# Designing a minibinder against a TfoX/Sxy family protein

The target is a TfoX/Sxy family protein from Cyanobacteriota.

Target sequence: MDPEKVRFRDEMVRCLNQVAPVTARGMFGGYGLYCEGVMFALIAYNTLYFKVDDGNRQDYIDAGMGPFVYEGKGKPIQMSYYQLPETVLNEVPLLAEWVEKSHAAGRRAKQGKKGKRQKAKGRKQIQD

Starting binder: SALERAVKNLLQLAYDGQSPKRIKRALLRVVKITGLSIEGVLKRFPKDPKMVQEILEIVKQAD

Co-folded model of the target and the binder:
Amino acid sequence: MDPEKVRFRDEMVRCLNQVAPVTARGMFGGYGLYCEGVMFALIAYNTLYFKVDDGNRQDYIDAGMGPFVYEGKGKPIQMSYYQLPETVLNEVPLLAEWVEKSHAAGRRAKQGKKGKRQKAKGRKQIQD
Amino acid sequence: SALERAVKNLLQLAYDGQSPKRIKRALLRVVKITGLSIEGVLKRFPKDPKMVQEILEIVKQAD
């Protein structure tokens, strides 16, 4: 089990480094994934999840992807990380776009912002 | 409810890898709302002993 987690981690980090300088840090039995000091993704149960806020959530909904759900002793809690579609992972230009959007969401979270929807403008390509 | 929001915020900050000071502040808010000890909060809401230990270590770093 531990070797399989390490292998999955290494493969995901290798794929992500095609588009950004990414490192992994152990976290709660999985891994947090960082770029330039900002956590933009996590790995849990050998599944890759990207940081999501109102700025990029619709992309995941349109792809039929759902959030990472933490199941504690109380009510299940949906975390602000959604499973990355395999089609995105396998196309470098698209992966670069979705990494940047999740990195922007991570920057907003680090600043204490929630990522606001701009209904009149729709979703912007670059969130910085 | 205020408690549900405070617990979600604590767990979200922990999973976001936020600073120890921010995580400690969020934990202490849950402590204040519940009247439980730090250990009591962590036994009740996170279910994993490993997660409990990791959060305790993070909070100690905030001092």
């Amino acid at each position: 089990m531990d070797p399989e987690k390490v292998r999955f981690r290494d493969e995901m980090v290798r794929c992500l480094n095609q588009v950004a300088p990414v490192t992994a840090r152990g976290m709660f039995g999985g891994y947090g994934l960082y770029c330039e000091g900002v956590m933009f993704a996590l790995i849990a149960y050998n599944t890759l999840y990207f940081k999501v806020d109102d700025g990029n959530r619709q992309d995941y909904i349109d792809a039929g992807m759902g959030p990472f759900v933490y199941e504690g002793k109380g009510k299940p809690i949906q975390m602000s990380y959604y499973q990355l579609p395999e089609t995105v992972l396998n196309e470098v230009p698209l992966l670069a776009e979705w990494v940047e959007k999740s990195h922007a969401a991570g920057r907003r979270a680090k600043q204490g912002k929630k990522g606001k929807r701009q209904k009149a403008k729709g979703r912007k390509q670059i969130q910085d | 409810s205020a408690l549900e929001r405070a617990v979600k915020n604590l767990l979200q900050l922990a999973y976001d890898g936020q600073s120890p000071k921010r995580i400690k502040r969020a934990l202490l808010r849950v402590v204040k709302i519940t009247g439980l000890s730090i250990e009591g909060v962590l036994k009740r809401f996170p279910k994993d002993p490993k997660m409990v230990q990791e959060i305790l270590e993070i909070v100690k770093q905030a001092d």

All structures and binding outcomes described here are computed predictions, not measurements.

## Round 1: Position 54

The first substitution is E to V at position 54, in the binder's fourth helix. The glutamate lies against target F28 and forms a hydrogen bond to its backbone.

The result is a large predicted loss, and the starting design remains the running best. The model cannot place the variant reliably on the target. Valine is shorter and has no polar side-chain group, so it probably cannot replace the glutamate's hold on the F28 loop.

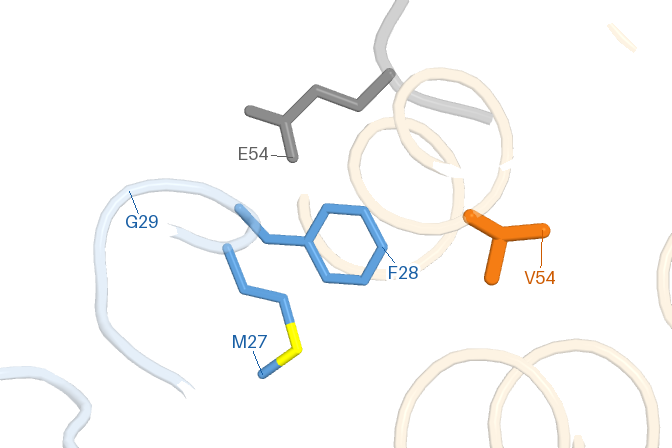
E to V at position 54, laid onto the earlier pose, with the old side chain gray, the new one orange and target M27, F28 and G29 blue. Here and below, any dashes link polar atoms that lie close in one sampled model; the text follows the consensus of the predictions, so the two can differ.

## Round 2: Position 10

In the binder's first helix, L to F at position 10 replaces a leucine that has no consistent contact with the target.

The variant is predicted to bind better and becomes the running best, carrying F10 forward. The phenylalanine makes no lasting target contact either, so the contacts do not explain the gain. A larger side chain may adjust how the helix packs within the binder.

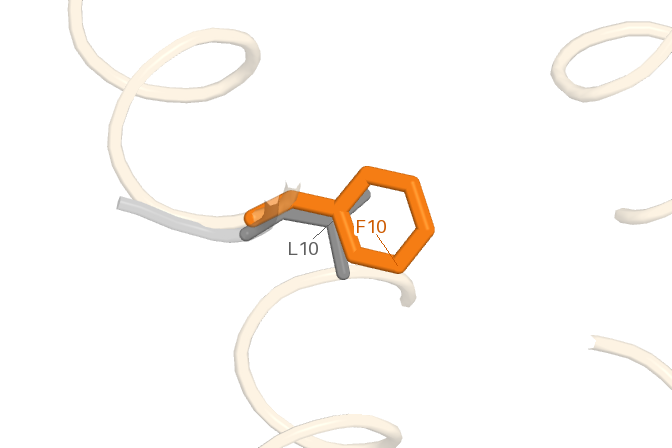
L to F at position 10, with no target residue near enough to draw.

## Round 3: Positions 33, 38 and 52

This round combines I to L at position 33, I to E at position 38 and V to I at position 52, in binder helices 2, 3 and 4 respectively. None of the original residues touches the target consistently.

By the model, the variant is much less likely to bind, and it is set aside. The new residues also stay off the interface, while binder L11 loses its packing against target M79. An indirect shift of the helices is plausible, but this round cannot attribute it to any one substitution.

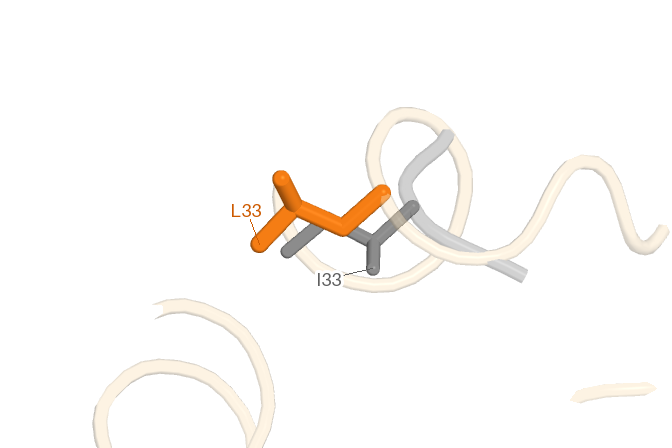
I to L at position 33, with no target residue within drawing range.

## Round 4: Position 54

The substitution E to I at position 54 replaces the binder glutamate that rests on target F28 and bonds to its backbone.

Predicted binding is far worse, leaving the running best unchanged. No dependable arrangement of the complex emerges. Isoleucine offers more nonpolar surface than valine, yet it too is branched near the backbone and lacks a hydrogen-bonding side chain. Hydrophobicity alone appears insufficient here.

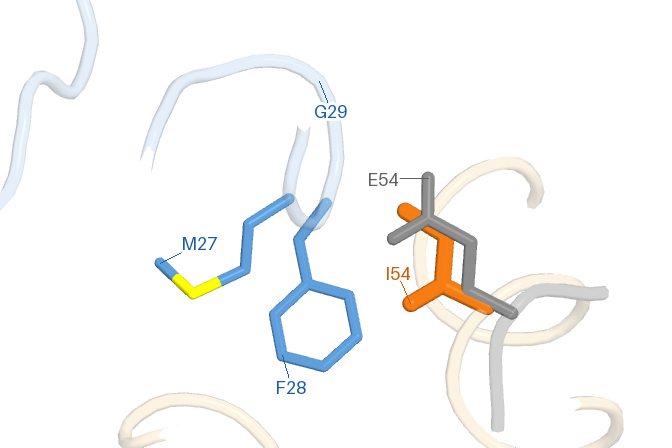
E to I at position 54, overlaid on the earlier pose beside target M27, F28 and G29.

## Round 5: Positions 18, 22 and 54

The substitutions are Q to N at position 18, R to I at position 22 and E to D at position 54. Binder Q18, in a loop, and R22, in helix 2, both hydrogen-bond to the backbone of target A109. Binder E54 engages target F28.

Together they give a predicted loss, and none is kept. Binder N18 bonds to target K113 instead, and I22 only grazes target K113 and R117. Binder D54 preserves both the hydrogen bond and the packing at target F28, where binder I58 now joins it. Losing the bonds to A109 may be the cost, although an effect of the shorter acid cannot be excluded.

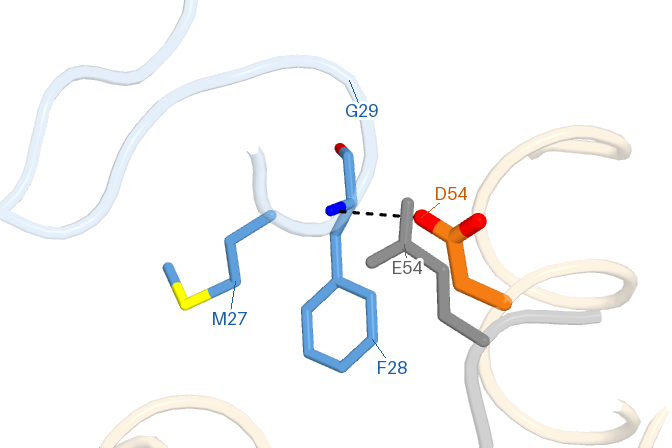
E to D at position 54, with target M27, F28 and G29.

## Round 6: Position 33

Here I to L at position 33 is tried alone. The isoleucine, in binder helix 2, has no regular partner on the target.

Predicted binding is essentially unchanged, so the running best keeps I33. Leucine likewise makes no sustained contact. This suggests that the loss in round 3 involves the other substitutions or their combination.

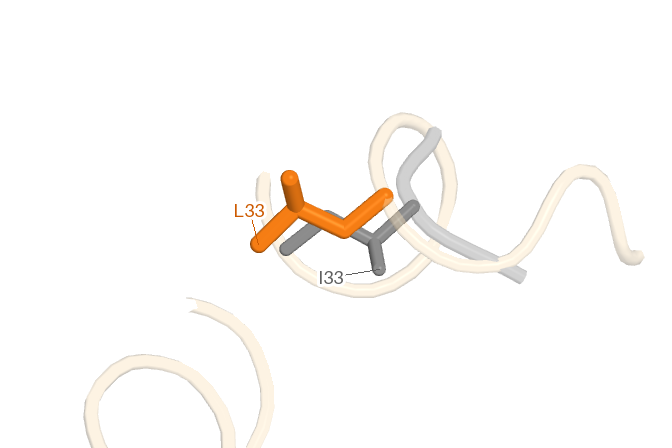
I to L at position 33, too far from the target for any of its residues to appear.

## Round 7: Positions 15, 16 and 44

This round makes Y to L at position 15, D to V at position 16 and R to W at position 44. In binder helix 1, Y15 nestles among target M27, F28, F68, Y70 and M79, while D16 forms a salt bridge with target K51 and a hydrogen bond to target Y81. Binder R44, in helix 3, brushes target K73.

A large predicted loss follows, and the variant is dropped. The model finds no convincing way to dock it. Removing a well-surrounded aromatic ring and breaking the neighbouring charge pair are both plausible causes, though the substitutions cannot be judged separately.

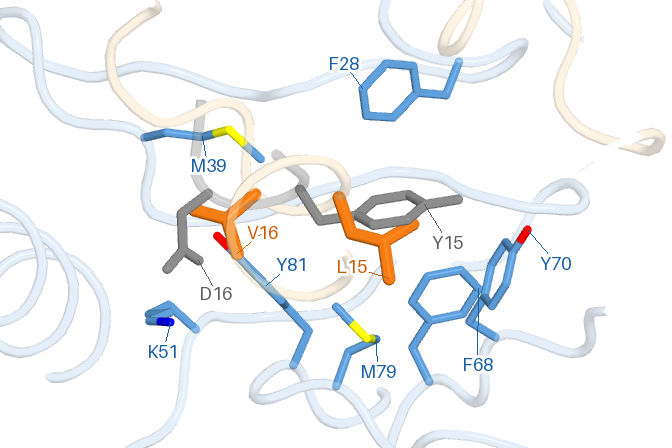
Y to L at position 15 and D to V at position 16, laid onto the earlier pose among target F28, M39, K51, F68, Y70, M79 and Y81.

## Round 8: Position 18

With Q to Y at position 18, the binder exchanges the loop glutamine that hydrogen-bonds to the backbone of target A109.

This design is predicted to bind much worse and is not retained. The tyrosine leans on target K113, and the bond to A109 disappears. The effects spread: binder R22 also loses its bond to A109, and binder Y15 and M51 no longer pack against target Y70. The bulky ring probably alters how the whole binder sits.

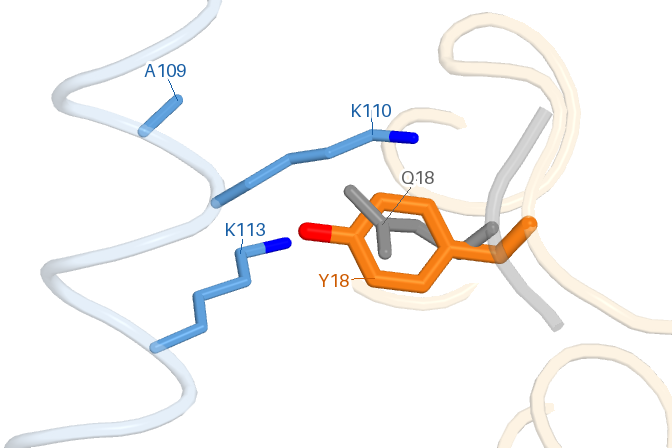
Q to Y at position 18, near target A109, K110 and K113.

## Round 9: Positions 11, 12 and 54

The round combines L to M at position 11, Q to M at position 12 and E to Y at position 54. In binder helix 1, L11 contacts target Y70 and M79, while Q12 lies against target M79 and S80 and hydrogen-bonds to the serine's backbone and side chain. Binder E54 bonds to the backbone of target F28.

The model rates the variant far less likely to bind, and the running best stands. Its position on the target is too uncertain to assign contacts. Methionine cannot reproduce glutamine's hydrogen bonds, and tyrosine differs greatly from glutamate in shape, so several causes are possible.

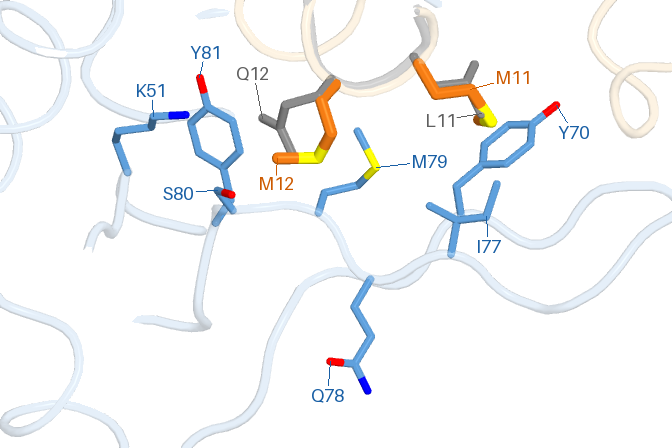
Q to M at position 12 and L to M at position 11, overlaid on the earlier pose with target K51, Y70 and I77 through Y81.

## Round 10: Positions 33, 38 and 46

The substitutions are I to L at position 33, I to E at position 38 and P to I at position 46. Binder I33 and I38 have no persistent target contacts, and P46, in the loop after helix 3, only skims target Y70.

The outcome is a large predicted gain, and all three substitutions join F10 in the new running best. Binder L33 and E38 remain off the interface, and I46 lightly touches target Y70 and K73. Elsewhere, binder F45 gains a backbone-to-backbone hydrogen bond with target K73, and binder I58 settles against target F28. Binder L11 loses contact with target M79, as in round 3, so that change alone is unlikely to explain the earlier loss.

Proline restricts backbone geometry, and replacing it may let the neighbouring F45 align with the target loop. This remains an inference, because the proline substitution is not tested alone.

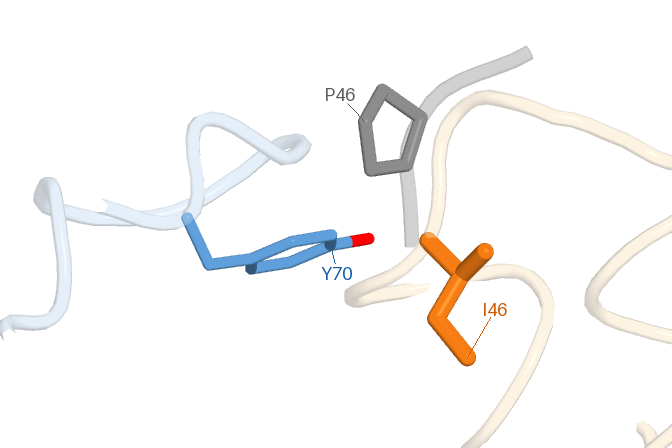
P to I at position 46 beside target Y70, with the old binder laid onto the new pose.

## Round 11: Position 7

In binder helix 1, V to R at position 7 replaces a valine in marginal contact with target I77.

The model finds the variant about as likely to bind as the running best, which keeps V7. The arginine lies along target G74 and I77 and bonds to the backbone of target K75. Binder L11 gains packing with target I77, and binder K47 with target K73, but binder E4 loses its salt bridge to target K75. These changes may offset one another.

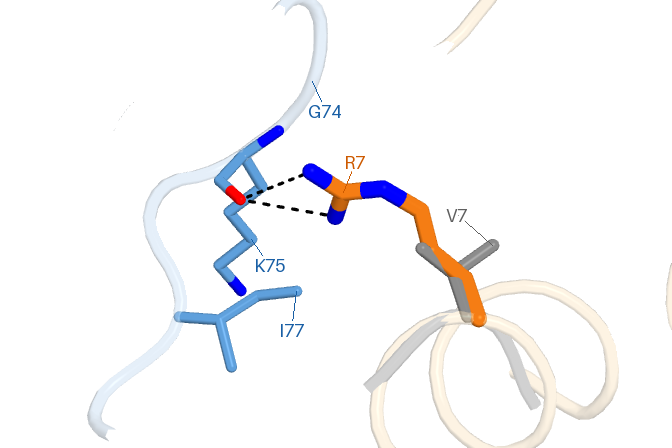
V to R at position 7, with target G74, K75 and I77.

## Round 12: Position 43

The substitution K to E at position 43 reverses a charge in binder helix 3. The lysine uses its backbone to hydrogen-bond with target K73.

There is no appreciable predicted gain or loss, and K43 stays. Glutamate makes the same bond. Because the contact runs through the main chain, side-chain charge probably matters little here, even beside a target lysine.

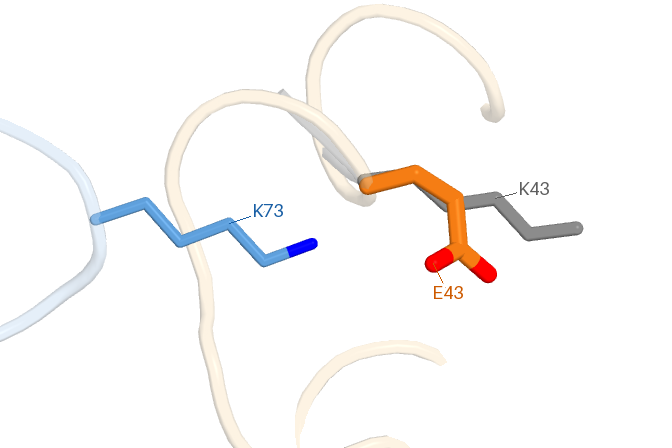
K to E at position 43, next to target K73.

## Round 13: Positions 15, 17 and 45

This round brings together Y to L at position 15, G to I at position 17 and F to H at position 45. Binder Y15 sits among the target's aromatic and methionine side chains, the binder's loop residue G17 just reaches target Y34 and M39, and binder F45 shares a backbone hydrogen bond with target K73.

Modelled binding is far worse, and the substitutions are discarded. No trustworthy bound structure is obtained. As in round 7, leucine may fill the tyrosine's site poorly, but neither round isolates it. Isoleucine could also strain the glycine loop, and histidine could disturb the end of helix 3.

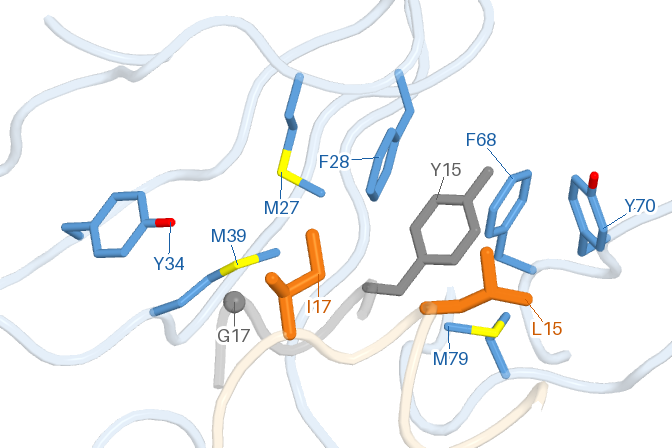
Y to L at position 15 and G to I at position 17, with target M27, F28, Y34, M39, F68, Y70 and M79.

## Round 14: Position 47

Next comes K to N at position 47, where the binder's loop lysine rests against target G72.

The variant is predicted to bind about equally well and is not adopted. Asparagine keeps the G72 contact, adds packing with target K73 and hydrogen-bonds to the backbone of target E71. An added bond may bring little when its partners must first give up bonds to water.

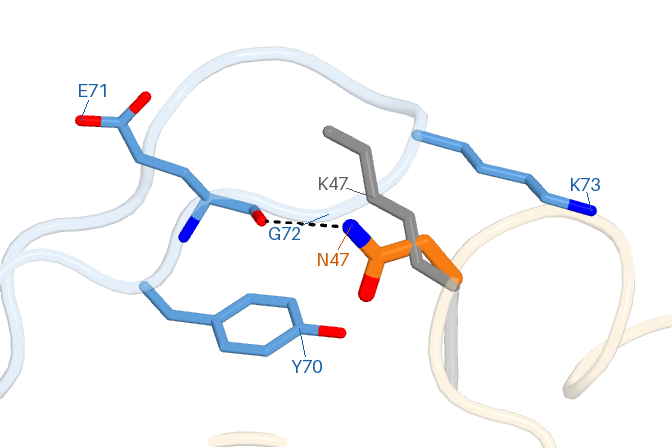
K to N at position 47, alongside target Y70, E71, G72 and K73.

## Round 15: Position 16

The single substitution is D to W at position 16. The binder's aspartate pairs with the charge of target K51, and both packs against and hydrogen-bonds to target Y81.

The predicted loss is large, so D16 is retained. The model cannot settle on a bound arrangement. Tryptophan removes the negative charge and adds considerable bulk, and either could be responsible. The site appears to suit a compact acid.

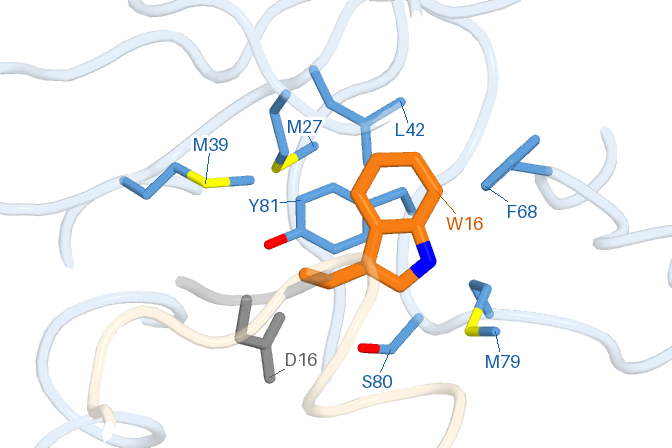
D to W at position 16, laid onto the earlier pose among target M27, M39, L42, F68, M79, S80 and Y81.

## Round 16: Position 46

The substitution I to L at position 46 moves the branch point of a binder side chain that only brushes target Y70 and K73.

Predicted binding holds level, and the running best keeps I46. Leucine packs more fully against Y70, binder L11 regains target M79, and the backbone of binder K47 bonds to target Y70. The similar outcomes fit the idea that being free of proline matters more here than the exact nonpolar shape.

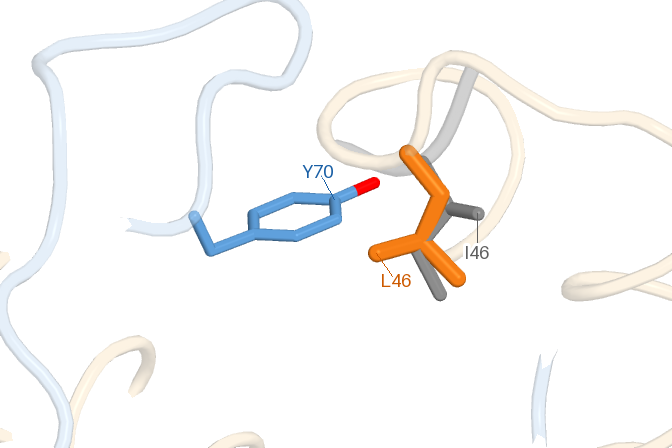
I to L at position 46, beside target Y70.

## Round 17: Position 8

In binder helix 1, K to V at position 8 replaces a lysine that lies against target I77.

By the model, binding is neither clearly more nor less likely, and K8 remains. Valine touches the same isoleucine. The contact probably relies on the hydrocarbon portion of lysine, for which valine can stand in.

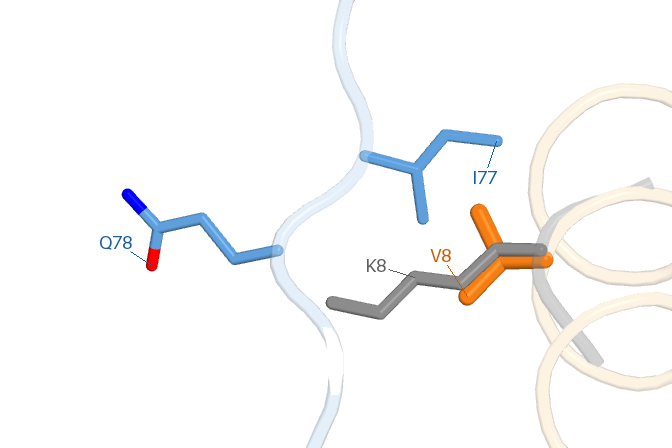
K to V at position 8, with target I77 and Q78.

## Round 18: Positions 11, 18 and 54

The substitutions are L to S at position 11, Q to K at position 18 and E to D at position 54. Binder L11 packs against target Y70, while binder Q18 and E54 bond to the backbones of target A109 and F28 respectively.

The combination is predicted to bind far worse, and the running best is unchanged. The variant has no reliable placement. Serine offers little nonpolar surface, and lysine brings a positive charge toward target K110 and K113. Since D54 preserves its contacts in round 5, the other two substitutions are likelier causes, though none is isolated.

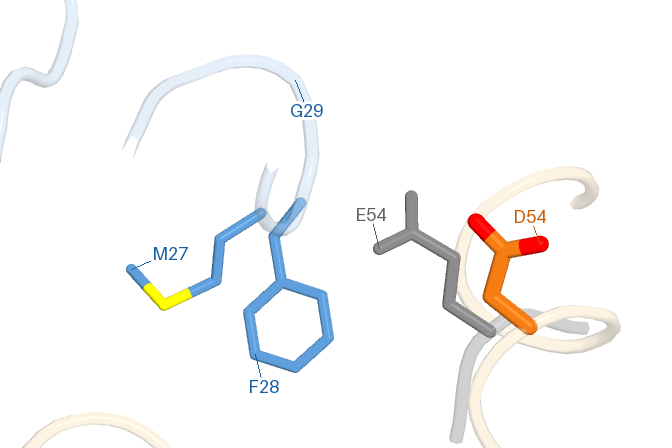
E to D at position 54, overlaid on the earlier pose with target M27, F28 and G29.

## The final design

The best design overall comes from round 10. It carries L to F at position 10, I to L at position 33, I to E at position 38 and P to I at position 46. It is predicted to bind far better than the starting design, and its interface is modelled with confidence.

Final binder: SALERAVKNFLQLAYDGQSPKRIKRALLRVVKLTGLSEEGVLKRFIKDPKMVQEILEIVKQAD

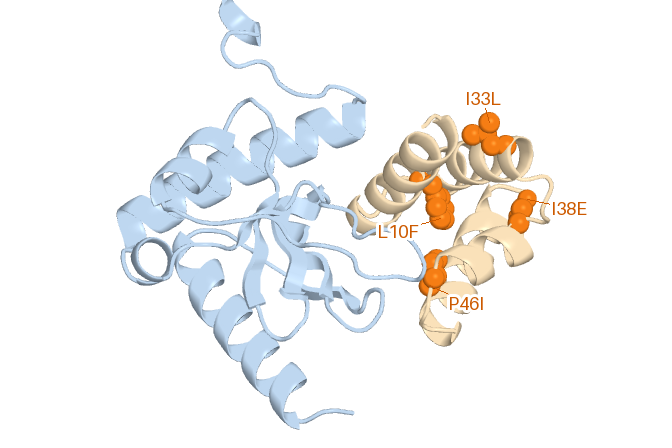
The whole final complex, with the target pale blue, the binder pale orange and the side chains that differ from the start as orange spheres.

## What this target wants from a binder

The predictions favor a nonpolar centre bordered by well-placed polar groups. Binder Y15 supplies an aromatic ring among target M27, F28, F68, Y70 and M79. Binder A14, M51, I55 and I58 add nonpolar cover for target F28, and binder L11 and M51 do so for target Y70.

Around this centre, the favored design has a compact acid at position 16 for target K51 and Y81, and glutamate at position 54 for the backbone of target F28. Aspartate can make the latter bond, but appears only in combinations with predicted losses. Binder Q12 offers an amide to target S80, while binder Q18 and R22 donate hydrogen bonds to the target backbone around A109. Support for positions 11, 12, 15 and 22 comes from contacts and combined substitutions, whereas positions 16, 18 and 54 are also tested alone.

Target K73 is met by the binder's backbone at positions 43 and 45, with isoleucine or leucine serving about equally at position 46. Binder positions 7, 8, 43 and 47 tolerate the alternatives tried, and extra contacts there bring no clear predicted gain.

The predictions argue against valine or isoleucine at position 54, bulky aromatics at positions 16 and 18, and combinations that remove Y15. They favor preserving the central side chains and adjusting the supporting helices and loop, with care, since substitutions away from the interface can bring large predicted losses as well as gains.